The target was serine/threonine protein phosphatase 1 from Alphaproteobacteria: MNTSHQTAPRHIRLPANTAGRDFLLGDLHGEYDHFVEAMTRVNFDPAKDRVISVGDLVDRGPSSYDCMMLLHKPWFYATRGNHETMLLDAQFDGAVAMWMANGGEWFLQLTEEQKDDCTTLAQQMPLAITLELKDGRTIGVCHAEWPGEDWGQVGDTVFDLYQVQAMLWGRRVLTKGKPQSDRTAALTVHGHTPIDAPKKLGSALFIDTGCVYGGTLTLVSVEQALAIQPDAKPSLFSRLRGLRSQS

The starting design was a 90-residue helical minibinder: MSERERERRGLRYYVHLAVFAALRDEDPDQPVRFALGVVRDRPEARRERARRMVRDLLGEAADLREADDDEAASRAMLDEVDRAIEEYLR

Structure prediction before any mutation:
């Protein structure tokens, strides 16, 4: 089928929201009802507030199409996750089997017009969002992890394959557990790897709290995200080494 | 698109994911399974060459992870995937 041309930049900058609040949203995976509940809980005002999602809007949960349609809302922004990338790879590269094994079957039930709409929306999703704050700080958002030390280099840089793979699939920051403060961004915000509660390692904040697996859907204001205390210990693995002496 | 080109694109997609997982100490099993699925209809000798290619690449990735957790080496390893696939396709 048609090889789609990207109509939006891989990196976008959002100017500071002077009208209302900005909220960061973890992996959604088709859990539209949980999204509505979260929006009600925060008394979201679509005329003033914005949502910035880490991606993975689709697959596994019951309402992937409805979650994808959130991208039509002028207050909803999302980075592309690995699941939206699998959608595109299935459409343009024939890589269907792995996507179906990862929850893509909802797409088969759509009309051709609905499939085209989802494909176009996924093509427009950036890999990275820089969110400007009123006080001059920035927050970086990408789906899985940022492999560099300086979000300021995301600007006009073309992403290489290593960077793209890390931003879509990487789990190393969480696996290593080593805190590292970014040189430019006040936070970098990520999902992809389900965890029990939001976790901050240096300036990297991870907010996939496993909604589709029976956990919670994280929707936190930028103010709340900045206030989360980073983990004090450098690595879970260094602590676990001491446990080998017990039986 | 030719059968060879379809094979190239499928292998590049899944083998890069598998090697990336191995470089990051993550489980490569799913992308490996789908990589080998790309060639499942080929003669056994060709399937065996694909299995050997994947095994060798994953071994190299694991060695790099153990000996030198260097971003530049990881990037070079991902570039090697493309060369290995072209060798396999010859």
């Amino acid at each position: 089928m048609n090889t789609s041309h990207q109509t939006a930049p891989r990196h976008i900058r959002l100017p500071a929201n002077t009208a209302g609040r900005d909220f960061l949203l973890g992996d959604l995976h088709g859990e539209y009802d949980h999204f509505v509940e979260a929006m009600t809980r925060v008394n979201f005002d679509p005329a003033k507030d914005r949502v910035i999602s880490v991606g993975d809007l689709v697959d596994r949960g019951p309402s992937s199409y409805d979650c994808m349609m959130l991208l039509h809302k002028p207050w909803f922004y999302a980075t592309r996750g690995n699941h939206e990338t699998m959608l595109l790879d299935a459409q343009f590269d024939g890589a269907v089997a792995m996507w179906m094994a990862n929850g893509g079957e909802w797409f088969l039930q759509l009309t051709e017009e609905q499939k085209d709409d989802c494909t176009t929306l996924a093509q427009q999703m950036p890999l990275a969002i820089t969110l400007e704050l009123k006080d001059g700080r920035t927050i970086g958002v990408c789906h899985a992890e940022w492999p560099g030390e300086d979000w300021g280099q995301v600007g006009d840089t073309v992403f290489d394959l290593y960077q793209v793979q890390a931003m879509l699939w990487g789990r190393r920051v969480l696996t290593k557990g080593k805190p590292q403060s970014d040189r430019t961004a006040a936070l970098t915000v990520h999902g992809h790897t389900p965890i029990d509660a939001p976790k901050k390692l240096g300036s990297a904040l991870f907010i996939d709290t496993g909604c589709v697996y029976g956990g919670t859907l994280t929707l936190v204001s930028v103010e709340q995200a900045l206030a989360i205390q980073p983990d004090a210990k450098p690595s879970l693995f260094s602590r676990l080494r001491g446990l080998r002496s017990q039986s | 698109m030719s059968e060879r080109e379809r094979e190239r694109r499928g292998l590049r997609y899944y083998v890069h994911l598998a090697v990336f997982a191995a470089l990051r100490d993550e489980d490569p099993d799913q992308p490996v399974r789908f990589a080998l699925g790309v060639v499942r209809d080929r003669p056994e000798a060709r399937r065996e060459r694909a299995r050997r290619m994947v095994r060798d690449l994953l071994g190299e990735a694991a060695d790099l992870r153990e000996a030198d957790d260097d971003e530049a080496a990881s990037r070079a390893m991902l570039d090697e995937v493309d060369r290995a696939i072209e060798e396999y396709l010859r």

The site spanned two stretches of the target. One offered the acidic Asp89 and Asp93 beside a nonpolar patch around Met98. The other ran from Asp160 to Arg172 and included Leu161, Tyr162, Gln165 and Trp169, with Glu145 nearby. The binder's first helix bridged them, placing Tyr13 and Tyr14 against the former and Phe20 and Arg24 against the latter. Its second helix lay by target Met98, and its fourth by target Tyr162. All structures and binding changes described here were computed, and none was confirmed by measurement.

Trial 1 introduced Gln30Glu, which was predicted to be beneficial as far as binding the target went. In the binder's second helix, Gln30 had rested against target Met98 and hydrogen-bonded to target Asn102. Glutamate, nearly identical in shape, kept both contacts, while binder Leu17 lost touch with Met98. A charged carboxylate may have accepted the hydrogen bond more strongly, although the contacts alone did not explain the gain. This variant became the parent, the design on which further mutations were made and against which they were judged.

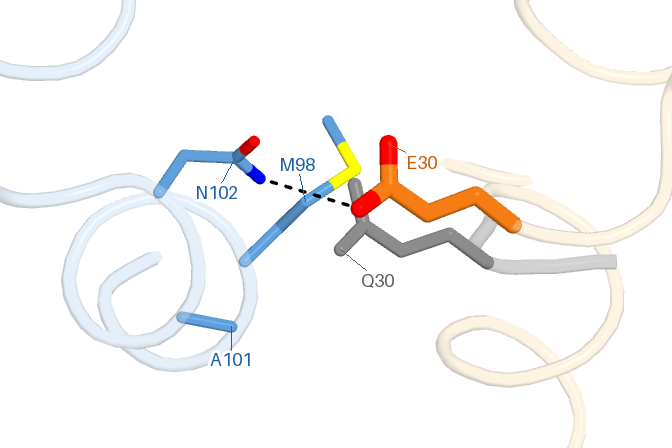
Gln30Glu beside target Met98, Ala101 and Asn102, with the old side chain in gray, the new one in orange and target residues in blue. These views use one predicted model apiece and draw its polar contacts as dashes; the description keeps to bonds found in a majority of the models.

Following Glu26Tyr + Asp70Leu in trial 2, the modelled complex showed improved binding. Binder Glu26, in a loop, had hydrogen-bonded to the backbone of target Arg171 and Arg172, but sat close to the like charge of target Glu145. Tyrosine removed that pairing and bonded to the backbone of target Trp169. Position 70, in the binder's fourth helix, had no steady target contact before or after. Elsewhere, binder His16 gained a hydrogen bond to target Tyr162, while binder Arg24 lost its links to Glu145 and Tyr162. Relief of charge repulsion was a plausible reason for the gain, but neither mutation was tested alone. Both were carried forward.

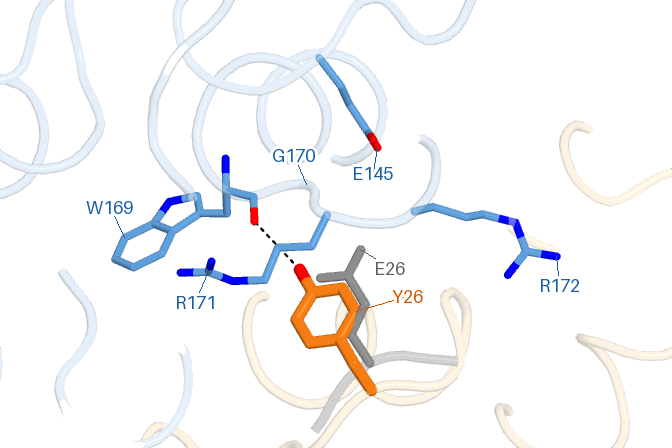
Glu26Tyr with target Glu145, Trp169, Gly170, Arg171 and Arg172.

Carrying Tyr13Pro + Leu78Pro, the binder of trial 3 was expected to attach far less firmly. Binder Tyr13 had hydrogen-bonded to target Asp89 and lain against Ala95, and binder Leu78 had covered target Asp160, Leu161 and Tyr162. The variant could not be placed reliably on the target. Proline lacks the amide hydrogen that a helix needs, so the mutations may have distorted the first and fourth helices as well as removing interface side chains. The parent was kept.

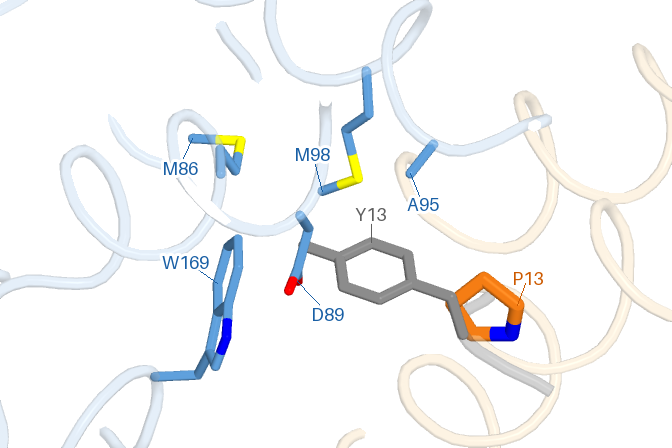
Tyr13Pro with target Met86, Asp89, Ala95, Met98 and Trp169.

In trial 4, the Arg12Asn + Glu71His variant's predicted grip on the target was looser than before. In the binder's first helix, Arg12 had made no lasting target contact, and asparagine only grazed target Met1. In the fourth helix, Glu71 had brushed target Gln163, and histidine brushed target Asp160 instead. Such marginal contacts did not account for the loss, and both mutations were dropped.

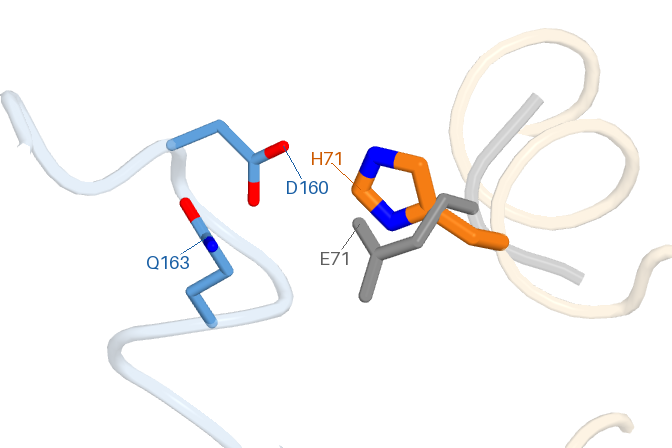
Glu71His with target Asp160 and Gln163.

Trial 5 combined Glu71Gly + Ser74Tyr, which, by the prediction, improved binding greatly. Binder Ser74, in the fourth helix, had reached only target Tyr162. The much larger tyrosine spread over target Leu161, Tyr162 and Gln165 and hydrogen-bonded to Gln165, whereas binder Gly71 scarcely met the target. Binder Arg24 also regained its salt bridge to target Glu145 and its hydrogen bond to Tyr162, as binder His16 lost its own bond to that residue. An aromatic ring filling space that serine had left open was the likeliest explanation, though the glycine's share could not be separated. The double mutant became the parent.

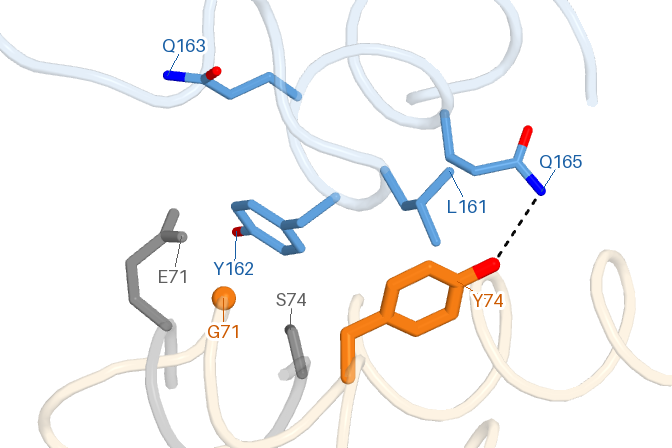
Ser74Tyr and Glu71Gly with target Leu161, Tyr162, Gln163 and Gln165.

Checked in silico in trial 6, Phe20Leu looked like a major downgrade. From the binder's first helix, Phe20 had pressed against target Tyr162, Gln165 and Ala166. Leucine kept the first two contacts but fell short of Ala166, and a new salt bridge from binder Arg6 to target Asp93 did not compensate. Since leucine is also hydrophobic, this single mutation suggested that the reach and flat face of the ring mattered. Phe20 stayed.

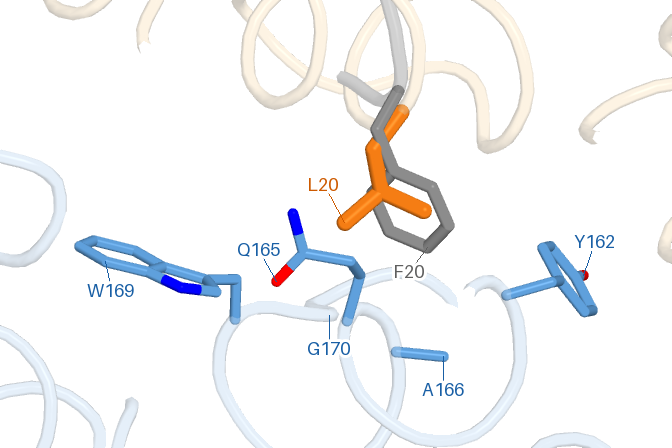
Phe20Leu with target Tyr162, Gln165, Ala166, Trp169 and Gly170.

Trial 7 tested Tyr14Phe, and as far as predicted binding went, it was detrimental. Binder Tyr14, in the first helix, had leaned on target Met98 and hydrogen-bonded to its backbone. Phenylalanine still met Met98 and also touched target Gly94, but could not form the bond. The two side chains differ only by a hydroxyl, which pointed to that hydrogen bond as the cause. The parent kept its tyrosine.

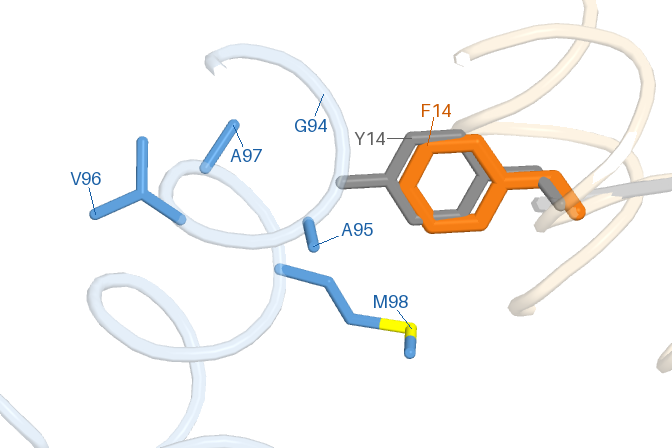
Tyr14Phe beside the target segment from Gly94 to Met98.

Following Arg24Phe + Tyr26Ser in trial 8, the computed complex showed impaired binding. Phenylalanine at binder position 24 stayed against target Tyr162, but gave up arginine's hydrogen bond to it and the salt bridge to target Glu145. Binder Tyr26 had bonded to the backbone of target Trp169 and lain along Gly170 and Arg171, whereas the short serine hardly reached Arg171. Either set of losses could have been responsible, and neither mutation was retained.

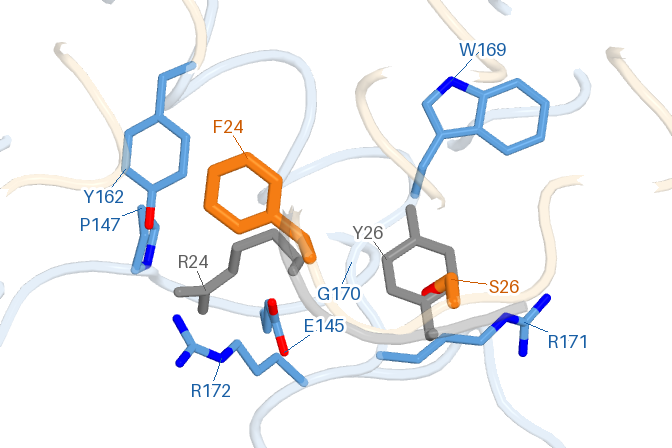
Arg24Phe and Tyr26Ser with target Glu145, Tyr162 and the segment from Trp169 to Arg172.

Carrying Arg24His alone, the binder of trial 9 was predicted to attach about as firmly as the parent. Histidine kept the hydrogen bond to target Tyr162 and the packing against Tyr162 and Arg172. It lost the salt bridge to target Glu145, but also avoided placing a positive charge beside Arg172, and these effects may have cancelled. The salt bridge thus seemed dispensable, which made the lost Tyr162 hydrogen bond or the loss of binder Tyr26 a likelier cause in trial 8. The parent was unchanged.

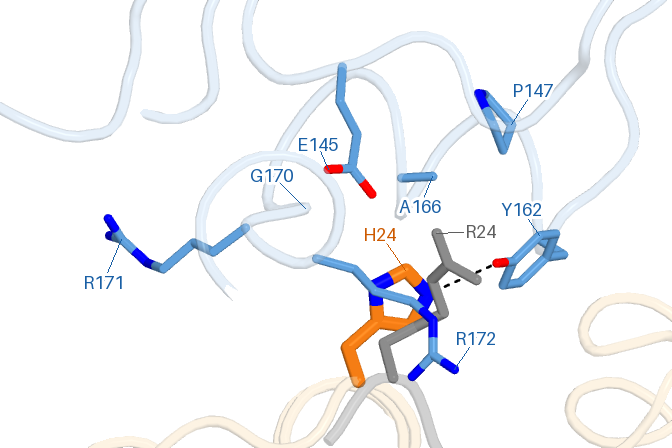
Arg24His with target Glu145, Pro147, Tyr162 and Arg172.

In trial 10, the Tyr13Lys + Tyr74Ile variant's modelled grip was far looser than before. The two binder tyrosines had each combined ring packing with a hydrogen bond, one to target Asp89 and the other to target Gln165. No dependable bound arrangement emerged, so there were no new contacts to interpret. A flexible lysine and a short, branched isoleucine presumably stood in poorly for the rings, but the blame could not be divided. The variant was discarded.

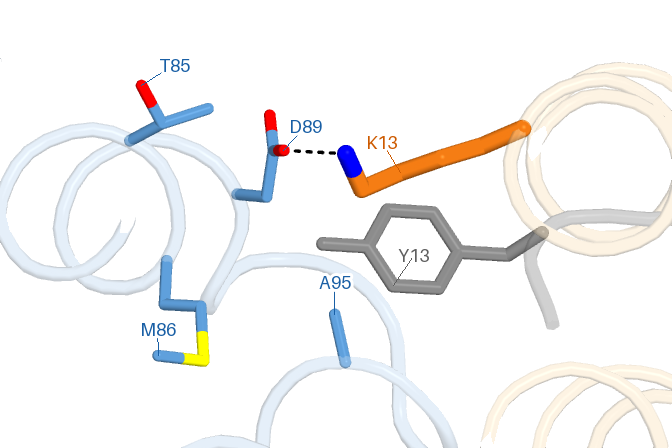
Tyr13Lys with target Thr85, Met86, Asp89 and Ala95.

Trial 11 made Met1Arg + Tyr13Arg, which, by the prediction, impaired binding severely. Binder residue 1 had no stable target contact in either form, so position 13 was the likelier cause. Arginine there still lay against target Asp89 and Ala95, and replaced tyrosine's hydrogen bond with salt bridges to target Asp89 and Asp93. Those pairings looked attractive, but a flexible, charged side chain is costly to immobilize and strip of water, and they may not have repaid that cost. The parent stood.

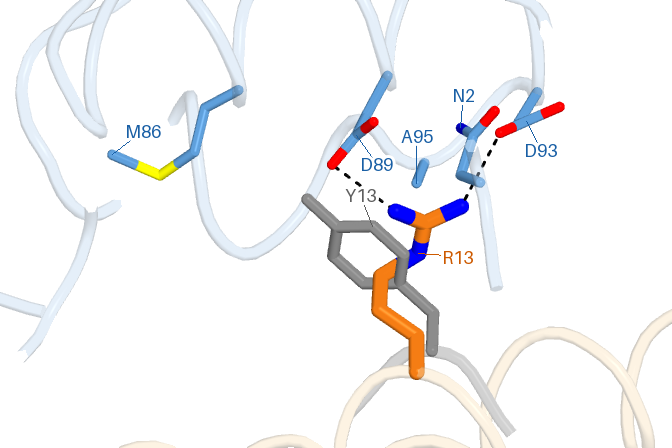
Tyr13Arg with target Met86, Asp89, Asp93 and Ala95.

Checked in silico in trial 12, Phe20Tyr + Leu78Val looked like a steep downgrade. In the parent, Phe20 had sat against target Tyr162, Gln165 and Ala166, and Leu78 against target Leu161. The variant's placement was too uncertain to read. The added hydroxyl may have been hard to accommodate, and valine is both shorter than leucine and less suited to a helix. Neither mutation was carried forward.

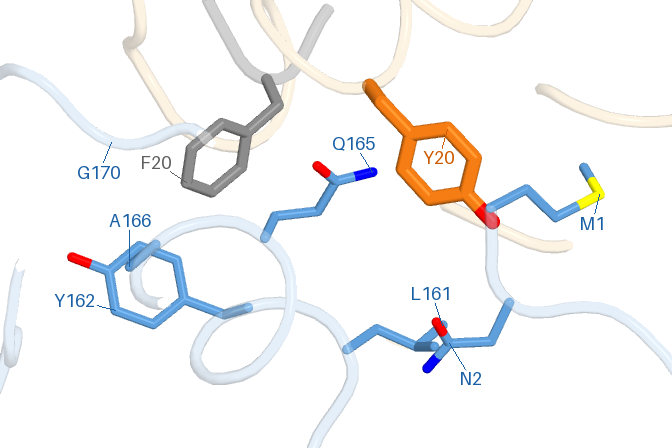
Phe20Tyr with target Leu161, Tyr162, Gln165, Ala166 and Gly170.

Trial 13 paired Phe20Val + Gly71Val, and for binding the target this was computed to be highly detrimental. No convincing complex was obtained. Binder Gly71 had only skimmed target Tyr162, whereas binder Phe20 had packed against it and had already proved sensitive to shortening. Loss of the ring was therefore the stronger suspect, although valine at position 71 could have contributed. The parent was retained.

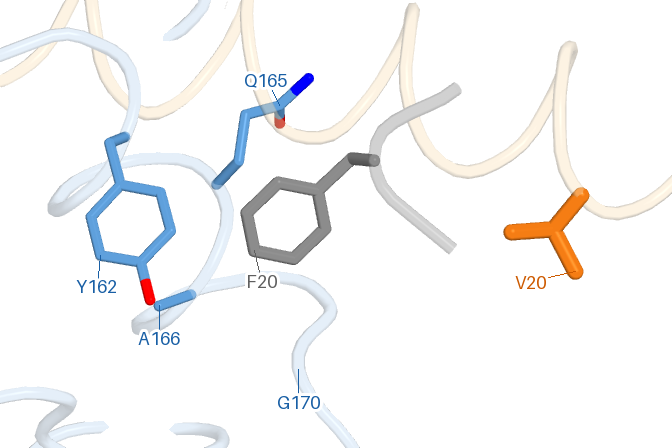
Phe20Val, overlaid on the parent's pose, with target Tyr162, Gln165, Ala166 and Gly170.

Following Glu60Ala + Ala76Arg in trial 14, the modelled complex showed essentially unchanged binding. These positions, in the binder's third and fourth helices, made no persistent target contact before or after. The shift toward positive charge apparently mattered little away from the interface, and the mutations were not adopted.

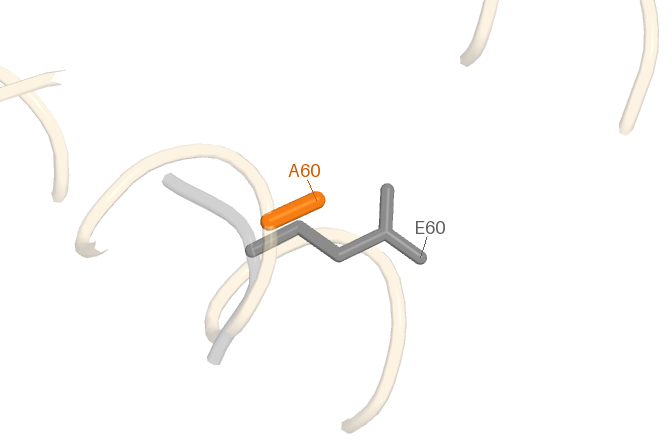
Glu60Ala, with no target residue near enough to be drawn.

Carrying Phe34Tyr + Tyr74Gln, the binder of trial 15 was expected to attach much less firmly. Binder Phe34, in the second helix, had covered target Ala97, Met98 and Ala101, and binder Tyr74 had covered target Leu161, Tyr162 and Gln165. The variant yielded no trustworthy binding geometry. It brought a hydroxyl toward a nonpolar patch and exchanged a broad ring for a flexible amide, and either change could have hurt. The parent remained in place.

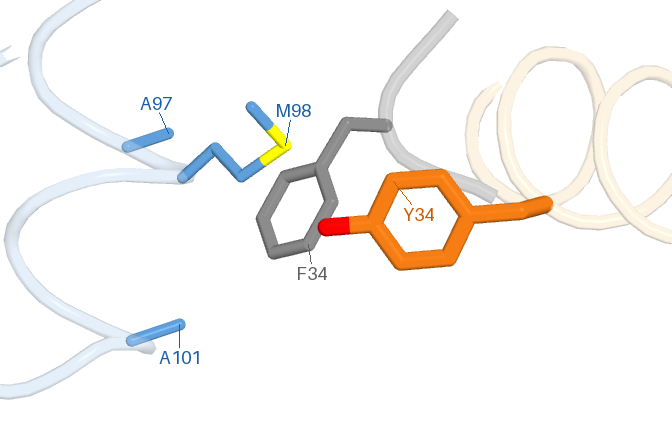
Phe34Tyr, overlaid on the parent's pose, with target Ala97, Met98 and Ala101.

The best design overall was that of trial 5, carrying Glu26Tyr + Gln30Glu + Asp70Leu + Glu71Gly + Ser74Tyr. Its interface was modelled with confidence, and its predicted binding was far better than that of the start. Its sequence was: MSERERERRGLRYYVHLAVFAALRDYDPDEPVRFALGVVRDRPEARRERARRMVRDLLGEAADLREADDLGAAYRAMLDEVDRAIEEYLR

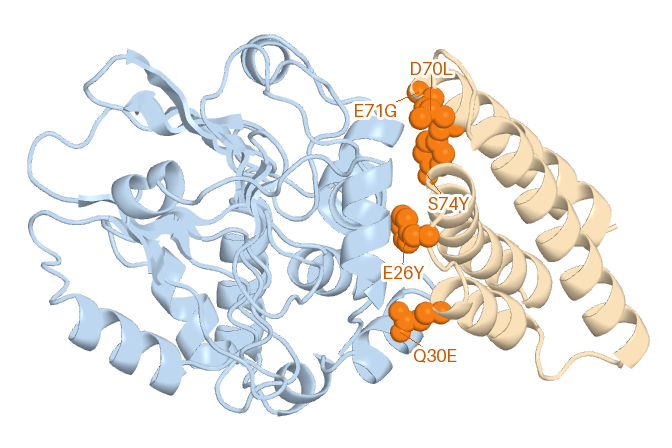
The whole final complex, with the target in pale blue, the binder in pale orange and the side chains that differ from the start as orange spheres.

Taken together, the predictions favored a binder that met both stretches of this target with aromatic side chains. The clearest cases were binder Phe20, against target Tyr162, Gln165 and Ala166, and binder Tyr14, with its hydroxyl on the backbone of target Met98. Paired mutations also supported tyrosines at binder positions 13, 26 and 74, hydrogen-bonded respectively to target Asp89, the Trp169 backbone and Gln165. Glutamate was preferred to glutamine at binder position 30, beside target Asn102, while position 24 accepted arginine or histidine, both of which bonded to target Tyr162. Binder Phe34, Leu70 and Leu78 supplied nonpolar packing, though none was tested alone. The predictions argued against smaller aliphatic residues at position 20 and removal of the hydroxyl at 14 and, less directly, against positive charge at 13, loss of the ring at 74 and proline in the interface helices.